# Side-chain changes in a nanobody designed against RNA 2',3'-cyclic phosphodiesterase

The target is RNA 2',3'-cyclic phosphodiesterase from Acidimicrobiales.

Target sequence: MRLFVAVWPSDEVGAALVGLPRPVAPGLRWTRHDQWHVTLRFLGESDPEEAAVALADLAAQPAVAELGPVTRLLGQRIVVVPVDGLDELARTVVATTVGLGGPPEDRPFTGHLTLARAKGPVPPGTVGTPITGRFPVGEVCLVRSRTLPEGAAYETLERFSLG

Starting nanobody, numbered sequentially along the chain: QVQLQESGGGLVQAGGSLRLSCAASGRTFSTLDMGWFRQAPGKEREFVATVFASSGGTVYADFVKGRFTLSRDNAKNMVYLQMNSLKPEDTAVYYCGATEDYSGLDNPDNYEYWGQGTQVTVSS

Structure prediction before any mutation:
Amino acid sequence: MRLFVAVWPSDEVGAALVGLPRPVAPGLRWTRHDQWHVTLRFLGESDPEEAAVALADLAAQPAVAELGPVTRLLGQRIVVVPVDGLDELARTVVATTVGLGGPPEDRPFTGHLTLARAKGPVPPGTVGTPITGRFPVGEVCLVRSRTLPEGAAYETLERFSLG
Amino acid sequence: QVQLQESGGGLVQAGGSLRLSCAASGRTFSTLDMGWFRQAPGKEREFVATVFASSGGTVYADFVKGRFTLSRDNAKNMVYLQMNSLKPEDTAVYYCGATEDYSGLDNPDNYEYWGQGTQVTVSS
Repeated sequence: MRLFVAVWPSDEVGAALVGLPRPVAPGLRWTRHDQWHVTLRFLGESDPEEAAVALADLAAQPAVAELGPVTRLLGQRIVVVPVDGLDELARTVVATTVGLGGPPEDRPFTGHLTLARAKGPVPPGTVGTPITGRFPVGEVCLVRSRTLPEGAAYETLERFSLG
Repeated sequence: QVQLQESGGGLVQAGGSLRLSCAASGRTFSTLDMGWFRQAPGKEREFVATVFASSGGTVYADFVKGRFTLSRDNAKNMVYLQMNSLKPEDTAVYYCGATEDYSGLDNPDNYEYWGQGTQVTVSS
């Protein structure tokens, strides 16, 4: 199965994200609310049972995720909300899962939630929108990724409590 | 901006080999994760392989492990997909993609740069 480890926003933070403006532009594709997550570890093609066994031993403390303060670009074509507070959790998840799936990405972790992707230049004024929110992170999720005609589809296979 | 151009596709007999190339032009090749995807008629774009920007680490789909090798040459801004032991099921348009979002590298929806594709046809 194609797998990753992630956190999902709270219902309250999700409602705040729904309230963000989404200007329509050619080539600018906004993510759906069922796609809003913060990835901690990309696994790729992996055995879900082996991943679940490893994550059952995850020794990490609960965290508090903090959104904002504004929407911004990741690179030149990705509209995101920055998410602080997950660096240590992400580091621990990577260490716990290092022997699974593909090798870990070795660039520094940058907590973010993707709102849109553009096929060309992002229109002026698309970023810089104020957004704040905090949510408790008391679990991490093992998530299956599929590619469907309507885009990426995510299914939580198992939840792992922290603390 | 990044522009991607695939080359090296063609017609080959089953059991044969092809080497696909992806030339990247524009900014900052060294910060992009680079992937290969394929699309057969009537199917969704399917993950083949990704190579990481900094480490050169690679991730492969299960159906191509042991047959395909992905590499990158940062000095030439090139990515190469060596395809060996080709099967008729490998017939597809092959696309080079690039992204700065290290989430979901095996999902085509998560790539913001694409080439135009190169046709690979494997005959029996």

All structures and binding effects described here are computed predictions, not experimental measurements.

## Round 1

The first change takes the binder's aspartate 109 to alanine. This CDR3 residue rests against target Gly151 and forms backbone hydrogen bonds with target Arg29 and Ala152.

The change is predicted to be very harmful, and the starting design remains the running best. The variant cannot be placed reliably on the target. Alanine keeps the backbone groups, so the acidic side chain probably matters, perhaps by complementing the arginine.

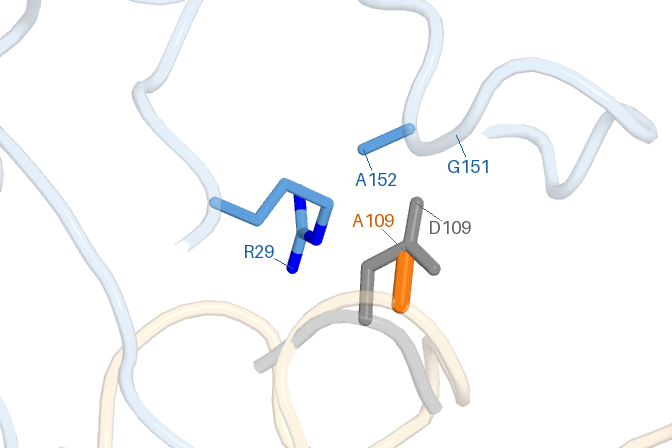
Binder aspartate 109 to alanine, with the old side chain gray, the new one orange, and target Arg29, Gly151 and Ala152 blue. In every panel, a dashed line is a polar contact in that particular model; some don't hold up in repeat predictions, and the text doesn't count them.

## Round 2

Two CDR3 changes come together: tyrosine 102 to tryptophan and aspartate 109 to isoleucine. Tyr102 lies against target Glu105 and Arg107 and hydrogen-bonds to the backbone of target Thr110, while Asp109 sits beside target Arg29.

The pair underperforms severely in silico and is dropped. No trustworthy complex emerges. Losing the acid at 109 could be explanation enough, leaving the tryptophan's effect unknown.

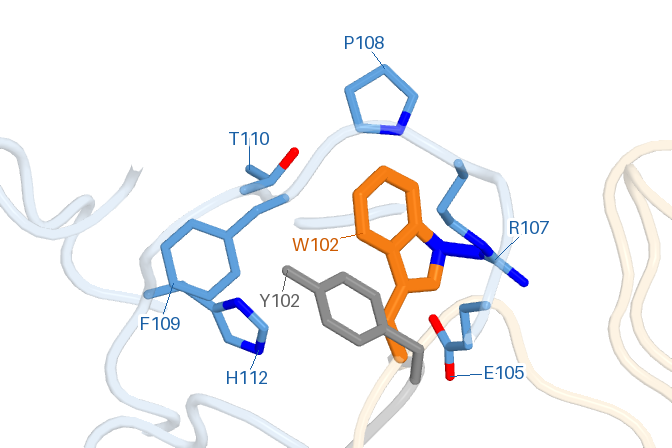
Binder tyrosine 102 to tryptophan, near target Glu105, Arg107 and Thr110.

## Round 3

This round changes threonine 31 to tryptophan in CDR1 and tyrosine 113 to tryptophan in CDR3. Thr31 only grazes target Arg107, whereas Tyr113 leans on target Arg77.

Together they are predicted to be strongly harmful, and neither is kept. The binding geometry becomes uncertain. Either bulky ring might crowd the interface, but there are no dependable contacts to check.

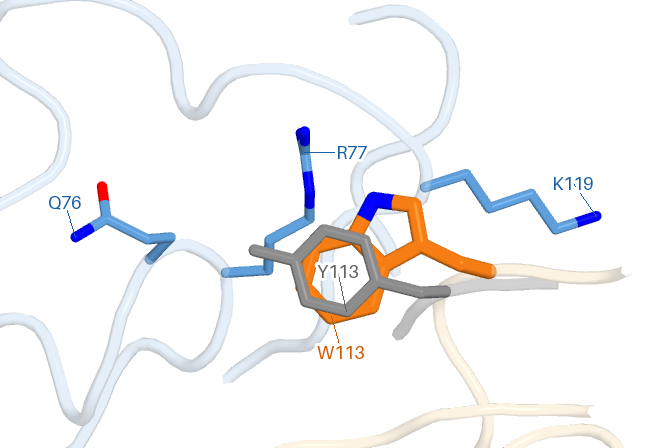
Binder tyrosine 113 to tryptophan, near target Gln76, Arg77 and Lys119.

## Round 4

The changes are leucine 32 to tyrosine in CDR1 and alanine 53 to proline in CDR2. Neither original residue makes lasting contact with the target.

This design outperforms the start in silico and becomes the running best. Pro53 nestles against target Glu105 and Arg107, while Tyr32 stays out of contact. Proline may add surface and stiffen CDR2, although an indirect contribution from the tyrosine cannot be excluded.

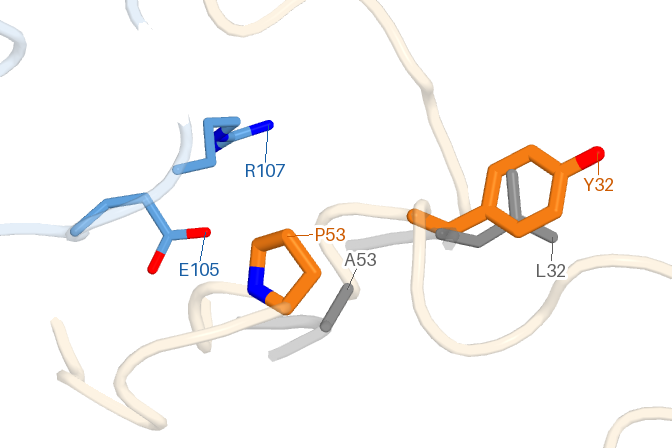
Binder alanine 53 to proline and leucine 32 to tyrosine, with target Glu105 and Arg107.

## Round 5

In CDR3, the round changes aspartate 106 to glutamate and asparagine 107 to aspartate. Binder Asp106 forms a salt bridge with target Arg2, touches target Phe42 and hydrogen-bonds to target Ser145. Binder Asn107 bonds to target Ser145 and Thr147 and touches target Ala152.

The combination is predicted to be harmful and is discarded. Glu106 keeps the salt bridge, but both residues lose their hydrogen bonds to the target's hydroxyl-bearing residues, and binder Pro108 slips off target Thr147. This polar network probably depends on exact side-chain length, on the amide's donor group, or both.

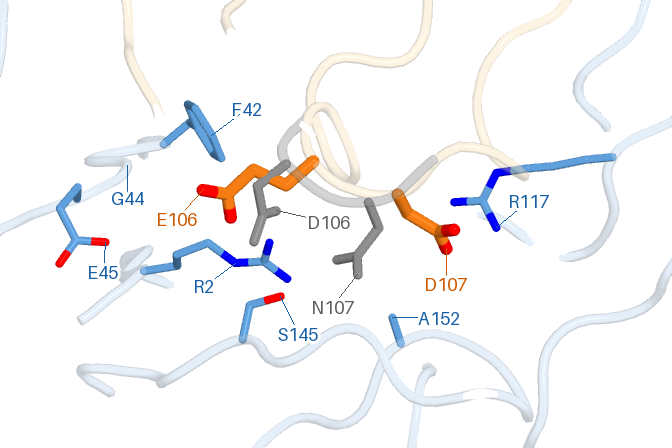
Binder aspartate 106 to glutamate and asparagine 107 to aspartate, with target Arg2, Phe42, Ser145 and Ala152.

## Round 6

CDR2 receives two changes, proline 53 to glutamate and serine 55 to arginine. Pro53 rests on target Glu105 and Arg107, and Ser55 hydrogen-bonds along target Pro104, Glu105 and Asp106.

In silico the variant underperforms by a wide margin, so the running best stands. Its position on the target is unresolved. Long, charged side chains may fit poorly where compact ones approach the target loop so closely.

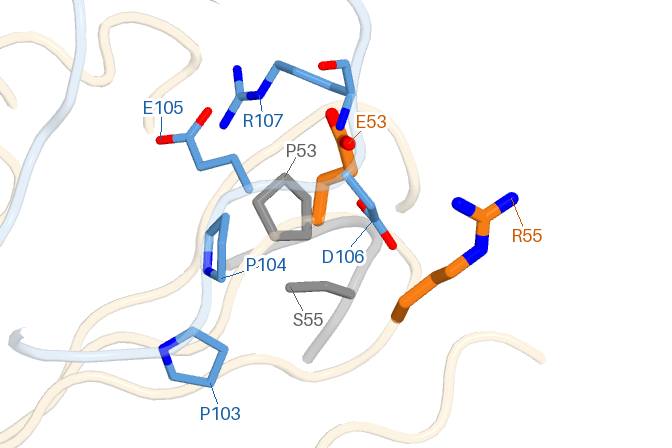
Binder serine 55 to arginine and proline 53 to glutamate, beside the target loop from Pro103 to Arg107.

## Round 7

Next come proline 53 to glycine and leucine 105 to isoleucine. Pro53 meets the target's Glu105 and Arg107, and Leu105, in CDR3, covers target Phe42.

The pair is predicted to be very harmful and is set aside, with no credible binding arrangement. Glycine could loosen CDR2, and isoleucine's earlier branch could spoil the fit to the aromatic ring. The two effects cannot be separated.

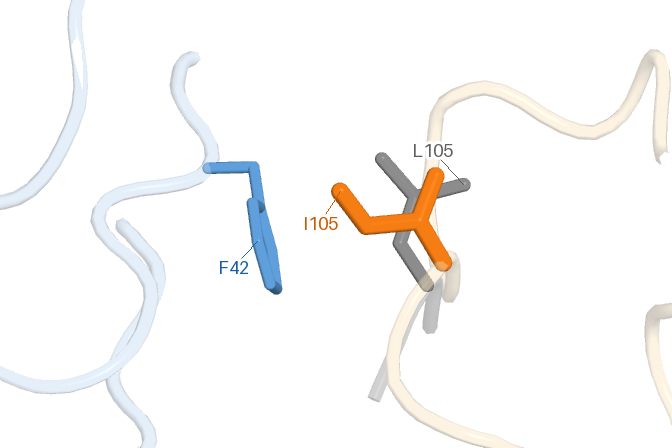
Binder leucine 105 to isoleucine, beside target Phe42.

## Round 8

This round changes aspartate 33 to tyrosine in CDR1 and aspartate 109 to glutamate. Asp33 forms a salt bridge with target Arg107, and Asp109 has a backbone hydrogen bond to target Arg29.

The pair is predicted to be helpful, and both changes enter the running best. Neither new residue makes more than glancing contact, so direct interactions explain little. Binder Thr31 and Ser54 do gain contacts with target Arg107, suggesting that the loops resettle. Unlike alanine and isoleucine, glutamate preserves the charge at 109.

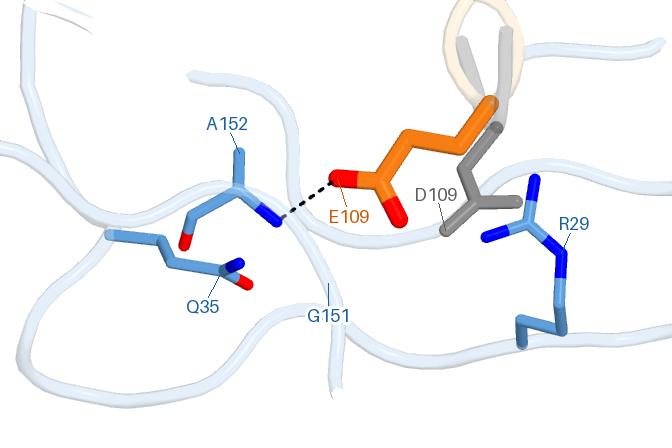
Binder aspartate 109 to glutamate, with target Arg29, Gln35, Gly151 and Ala152.

## Round 9

A single CDR2 change takes valine 59 to tyrosine. The valine's only partner is target Phe42.

The tyrosine design outperforms the running best in silico and replaces it. Tyr59 lies against target Phe42, Leu43, Gly101 and Gly102, and hydrogen-bonds to target Arg41 and the backbone of target Gly102 and Pro103. The ring probably fills space that valine leaves open, with a polar tip suited to the exposed backbone. Binder Tyr33 also gains a hydrogen bond to target Arg107.

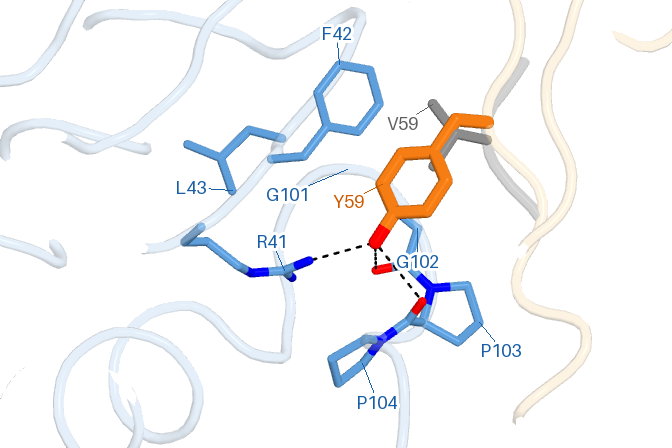
Binder valine 59 to tyrosine, with target Arg41 to Leu43 and Gly101 to Pro104.

## Round 10

The changes are proline 53 to alanine and glutamate 109 to aspartate, both restoring starting residues. Pro53 still touches target Glu105 and Arg107. In the running best, Glu109 now hydrogen-bonds to target Arg29, Gln35 and Ala152 and lies against target Gly151.

The double reversal underperforms heavily in silico and is not retained. Ala53 only brushes target Arg107. Asp109 forms a salt bridge with target Arg29 but loses the other contacts. Proline's ring, glutamate's reach, or both probably outweigh that new bridge.

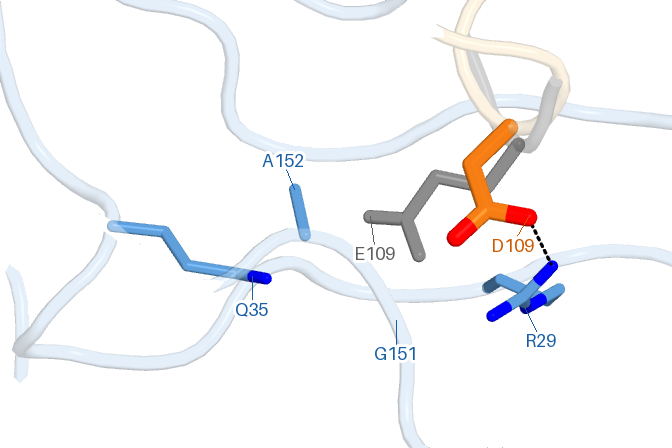
Binder glutamate 109 to aspartate, with target Arg29, Gln35, Gly151 and Ala152.

## Round 11

Within CDR3, the round changes threonine 99 to leucine and glutamate 112 to tyrosine. Thr99 skims target Ile78. Glu112 lies against target Arg77 and Ile78, with a backbone hydrogen bond to the arginine.

The predicted effect is strongly harmful, and both changes are dropped. Tyr112 touches target Arg77 and Ala118 but loses the hydrogen bond and the isoleucine contact, while Leu99 hardly reaches target Arg117. Removing an acid from this basic patch may contribute, though the leucine could also distort the loop.

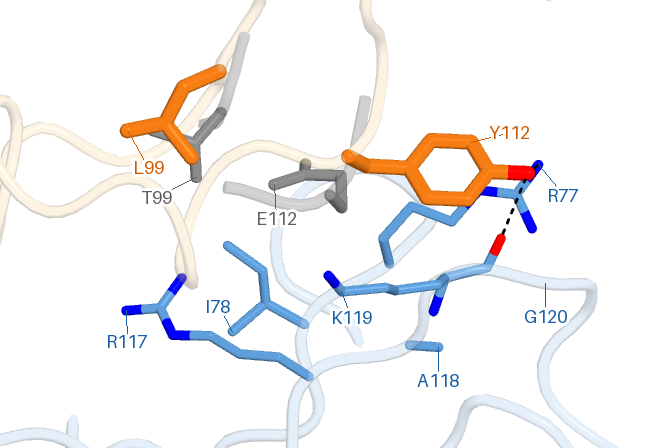
Binder glutamate 112 to tyrosine and threonine 99 to leucine, with target Arg77, Ile78, Arg117 and Ala118.

## Round 12

The change is glycine 57 to asparagine, at a CDR2 position in marginal contact with target Pro103.

It is predicted to be harmful, so glycine stays. Asn57 gains hydrogen bonds to the backbone of target Gly101 and Pro103, but binder Ser55 loses contacts with target Pro104, Glu105 and Asp106. The new bonds seem to come at the expense of the neighbor's fit.

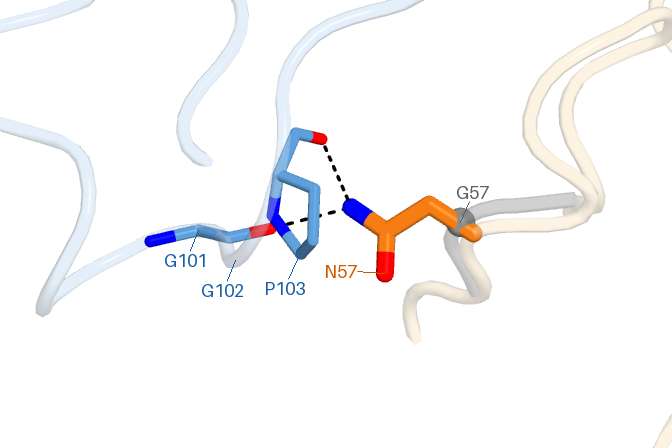
Binder glycine 57 to asparagine, with target Gly101, Gly102 and Pro103.

## Round 13

Also in CDR2, this round changes threonine 58 to isoleucine. The threonine scarcely contacts target Gly102 and Pro103.

The variant underperforms in silico and is not carried forward. Isoleucine is equally peripheral, yet binder Pro53, Ser54 and Ser55 each lose a contact with the target loop. The cost is probably indirect, through the shape of CDR2.

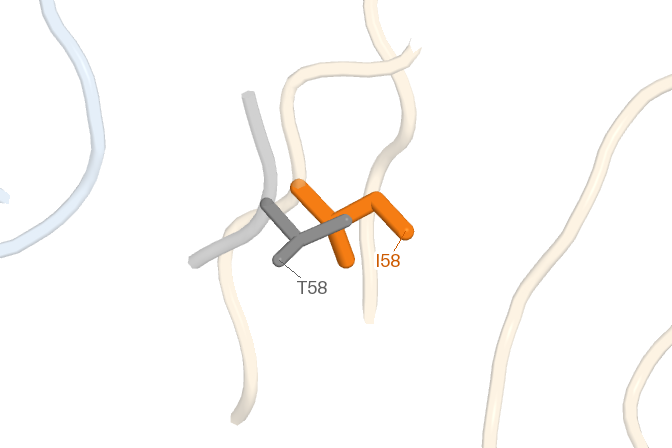
Binder threonine 58 to isoleucine, with no target residue close enough to be drawn.

## Round 14

In CDR3, the change is glutamate 100 to leucine. Glu100 lightly skirts target Leu74, Gly75, Gln76 and Ile78.

Leucine is predicted to be harmless but offers no clear gain, so the running best keeps glutamate. Leu100 settles against target Leu74, while binder Asp101 loses contact with that leucine and target Ile78. One nonpolar contact appears to be traded for others.

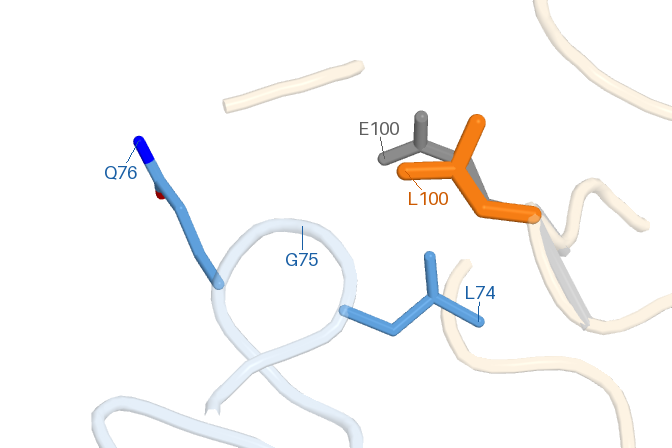
Binder glutamate 100 to leucine, with target Leu74, Gly75 and Gln76.

## Round 15

Adjacent changes take threonine 58 to methionine and tyrosine 59 to glycine. Thr58 is peripheral, while Tyr59 spans the target's Arg41 to Leu43 strand and Gly101 to Pro103 loop.

The design underperforms the running best in silico and is discarded. Met58 remains peripheral, and Gly59 retains only a faint contact with target Phe42. Losing the tyrosine is the likelier cause, though position 58 is itself sensitive.

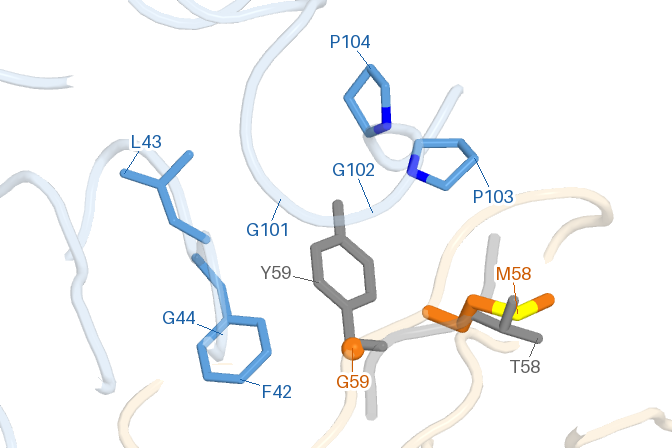
Binder tyrosine 59 to glycine and threonine 58 to methionine, with target Phe42 to Gly44 and Gly101 to Pro104.

## Round 16

This round changes glutamate 100 to threonine, replacing the residue that skirts target Leu74 to Gln76.

Threonine is predicted to be harmful and is not adopted. It hydrogen-bonds to target Gly75 and Arg107, but binder Asp101 loses its salt bridge with target Arg117. Since leucine is tolerated here, lost charge alone is an unlikely explanation. Threonine's branching close to the backbone may instead shift the neighboring aspartate.

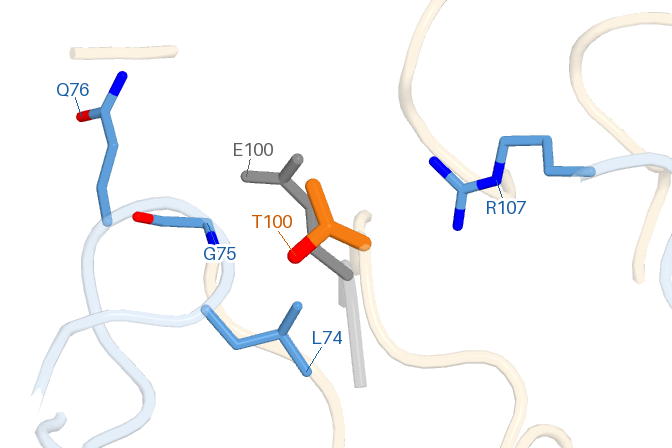
Binder glutamate 100 to threonine, with target Leu74, Gly75, Gln76 and Arg107.

## Round 17

The changes are tyrosine 59 to valine and, in CDR3, asparagine 110 to phenylalanine. Tyr59 bridges the target's Phe42 strand and neighboring loop, and Asn110 touches and hydrogen-bonds to target Arg117.

In silico the pair underperforms, leaving the running best unchanged. Val59 reaches only target Phe42, and Phe110 lies against target Arg117 without a hydrogen bond. Round 9 suggests that the valine could account for the decline, so the phenylalanine's effect remains uncertain.

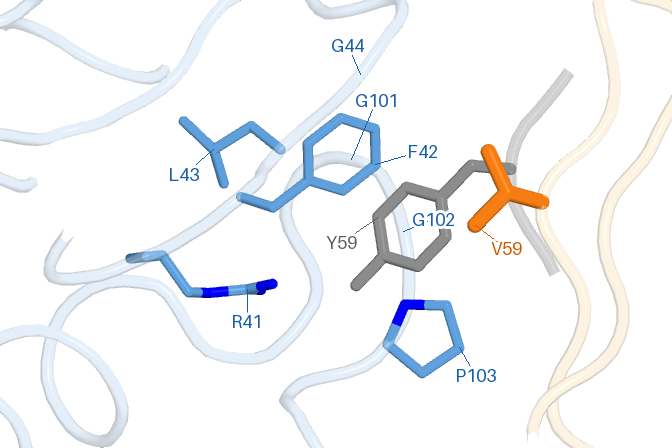
Binder tyrosine 59 to valine, with target Arg41 to Gly44 and Gly101 to Pro103.

## The best design

The round 9 design is the best overall and far outperforms the start in silico, with a confidently modelled interface. It carries Tyr32, Tyr33, Pro53, Tyr59 and Glu109.

Final sequence: QVQLQESGGGLVQAGGSLRLSCAASGRTFSTYYMGWFRQAPGKEREFVATVFPSSGGTYYADFVKGRFTLSRDNAKNMVYLQMNSLKPEDTAVYYCGATEDYSGLDNPENYEYWGQGTQVTVSS

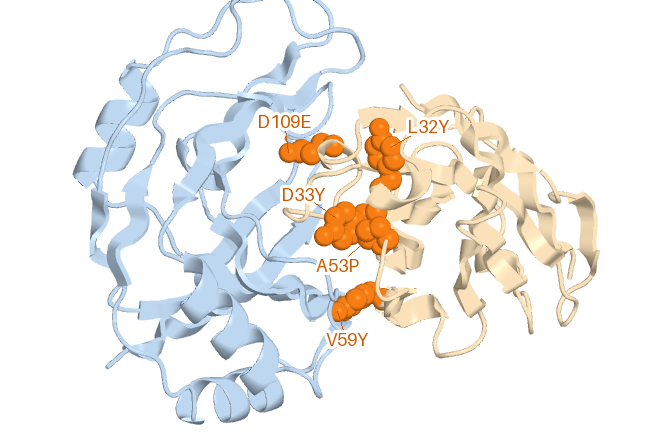
The final complex, with the target pale blue, the binder pale orange, and side chains that differ from the start as orange spheres.

## What the target wants from a binder

Around target Phe42, the predictions favor aromatic and nonpolar cover from binder Phe52, Tyr59, Tyr102 and Leu105. Tyr59, which also hydrogen-bonds to target backbone, is the only gain isolated by a single change. Along the target loop from Pro104 to Arg107, they favor compact residues at binder Pro53, Ser54 and Ser55, with Tyr33 bonding to the arginine.

In CDR3, the favored pattern places acids beside target arginines: binder Asp101 by Arg117, Asp106 by Arg2, Glu109 by Arg29 and Glu112 by Arg77. Binder Asn107 supplies hydrogen bonds to target Ser145 and Thr147. Much of this rests on modelled contacts and paired changes, so individual contributions are uncertain.

The predictions disfavor nonpolar residues at binder position 109, asparagine at 57, isoleucine at 58 and threonine at 100, as well as every pairing that removes Pro53. They also caution against adding a hydrogen bond or salt bridge at the cost of contacts already in place.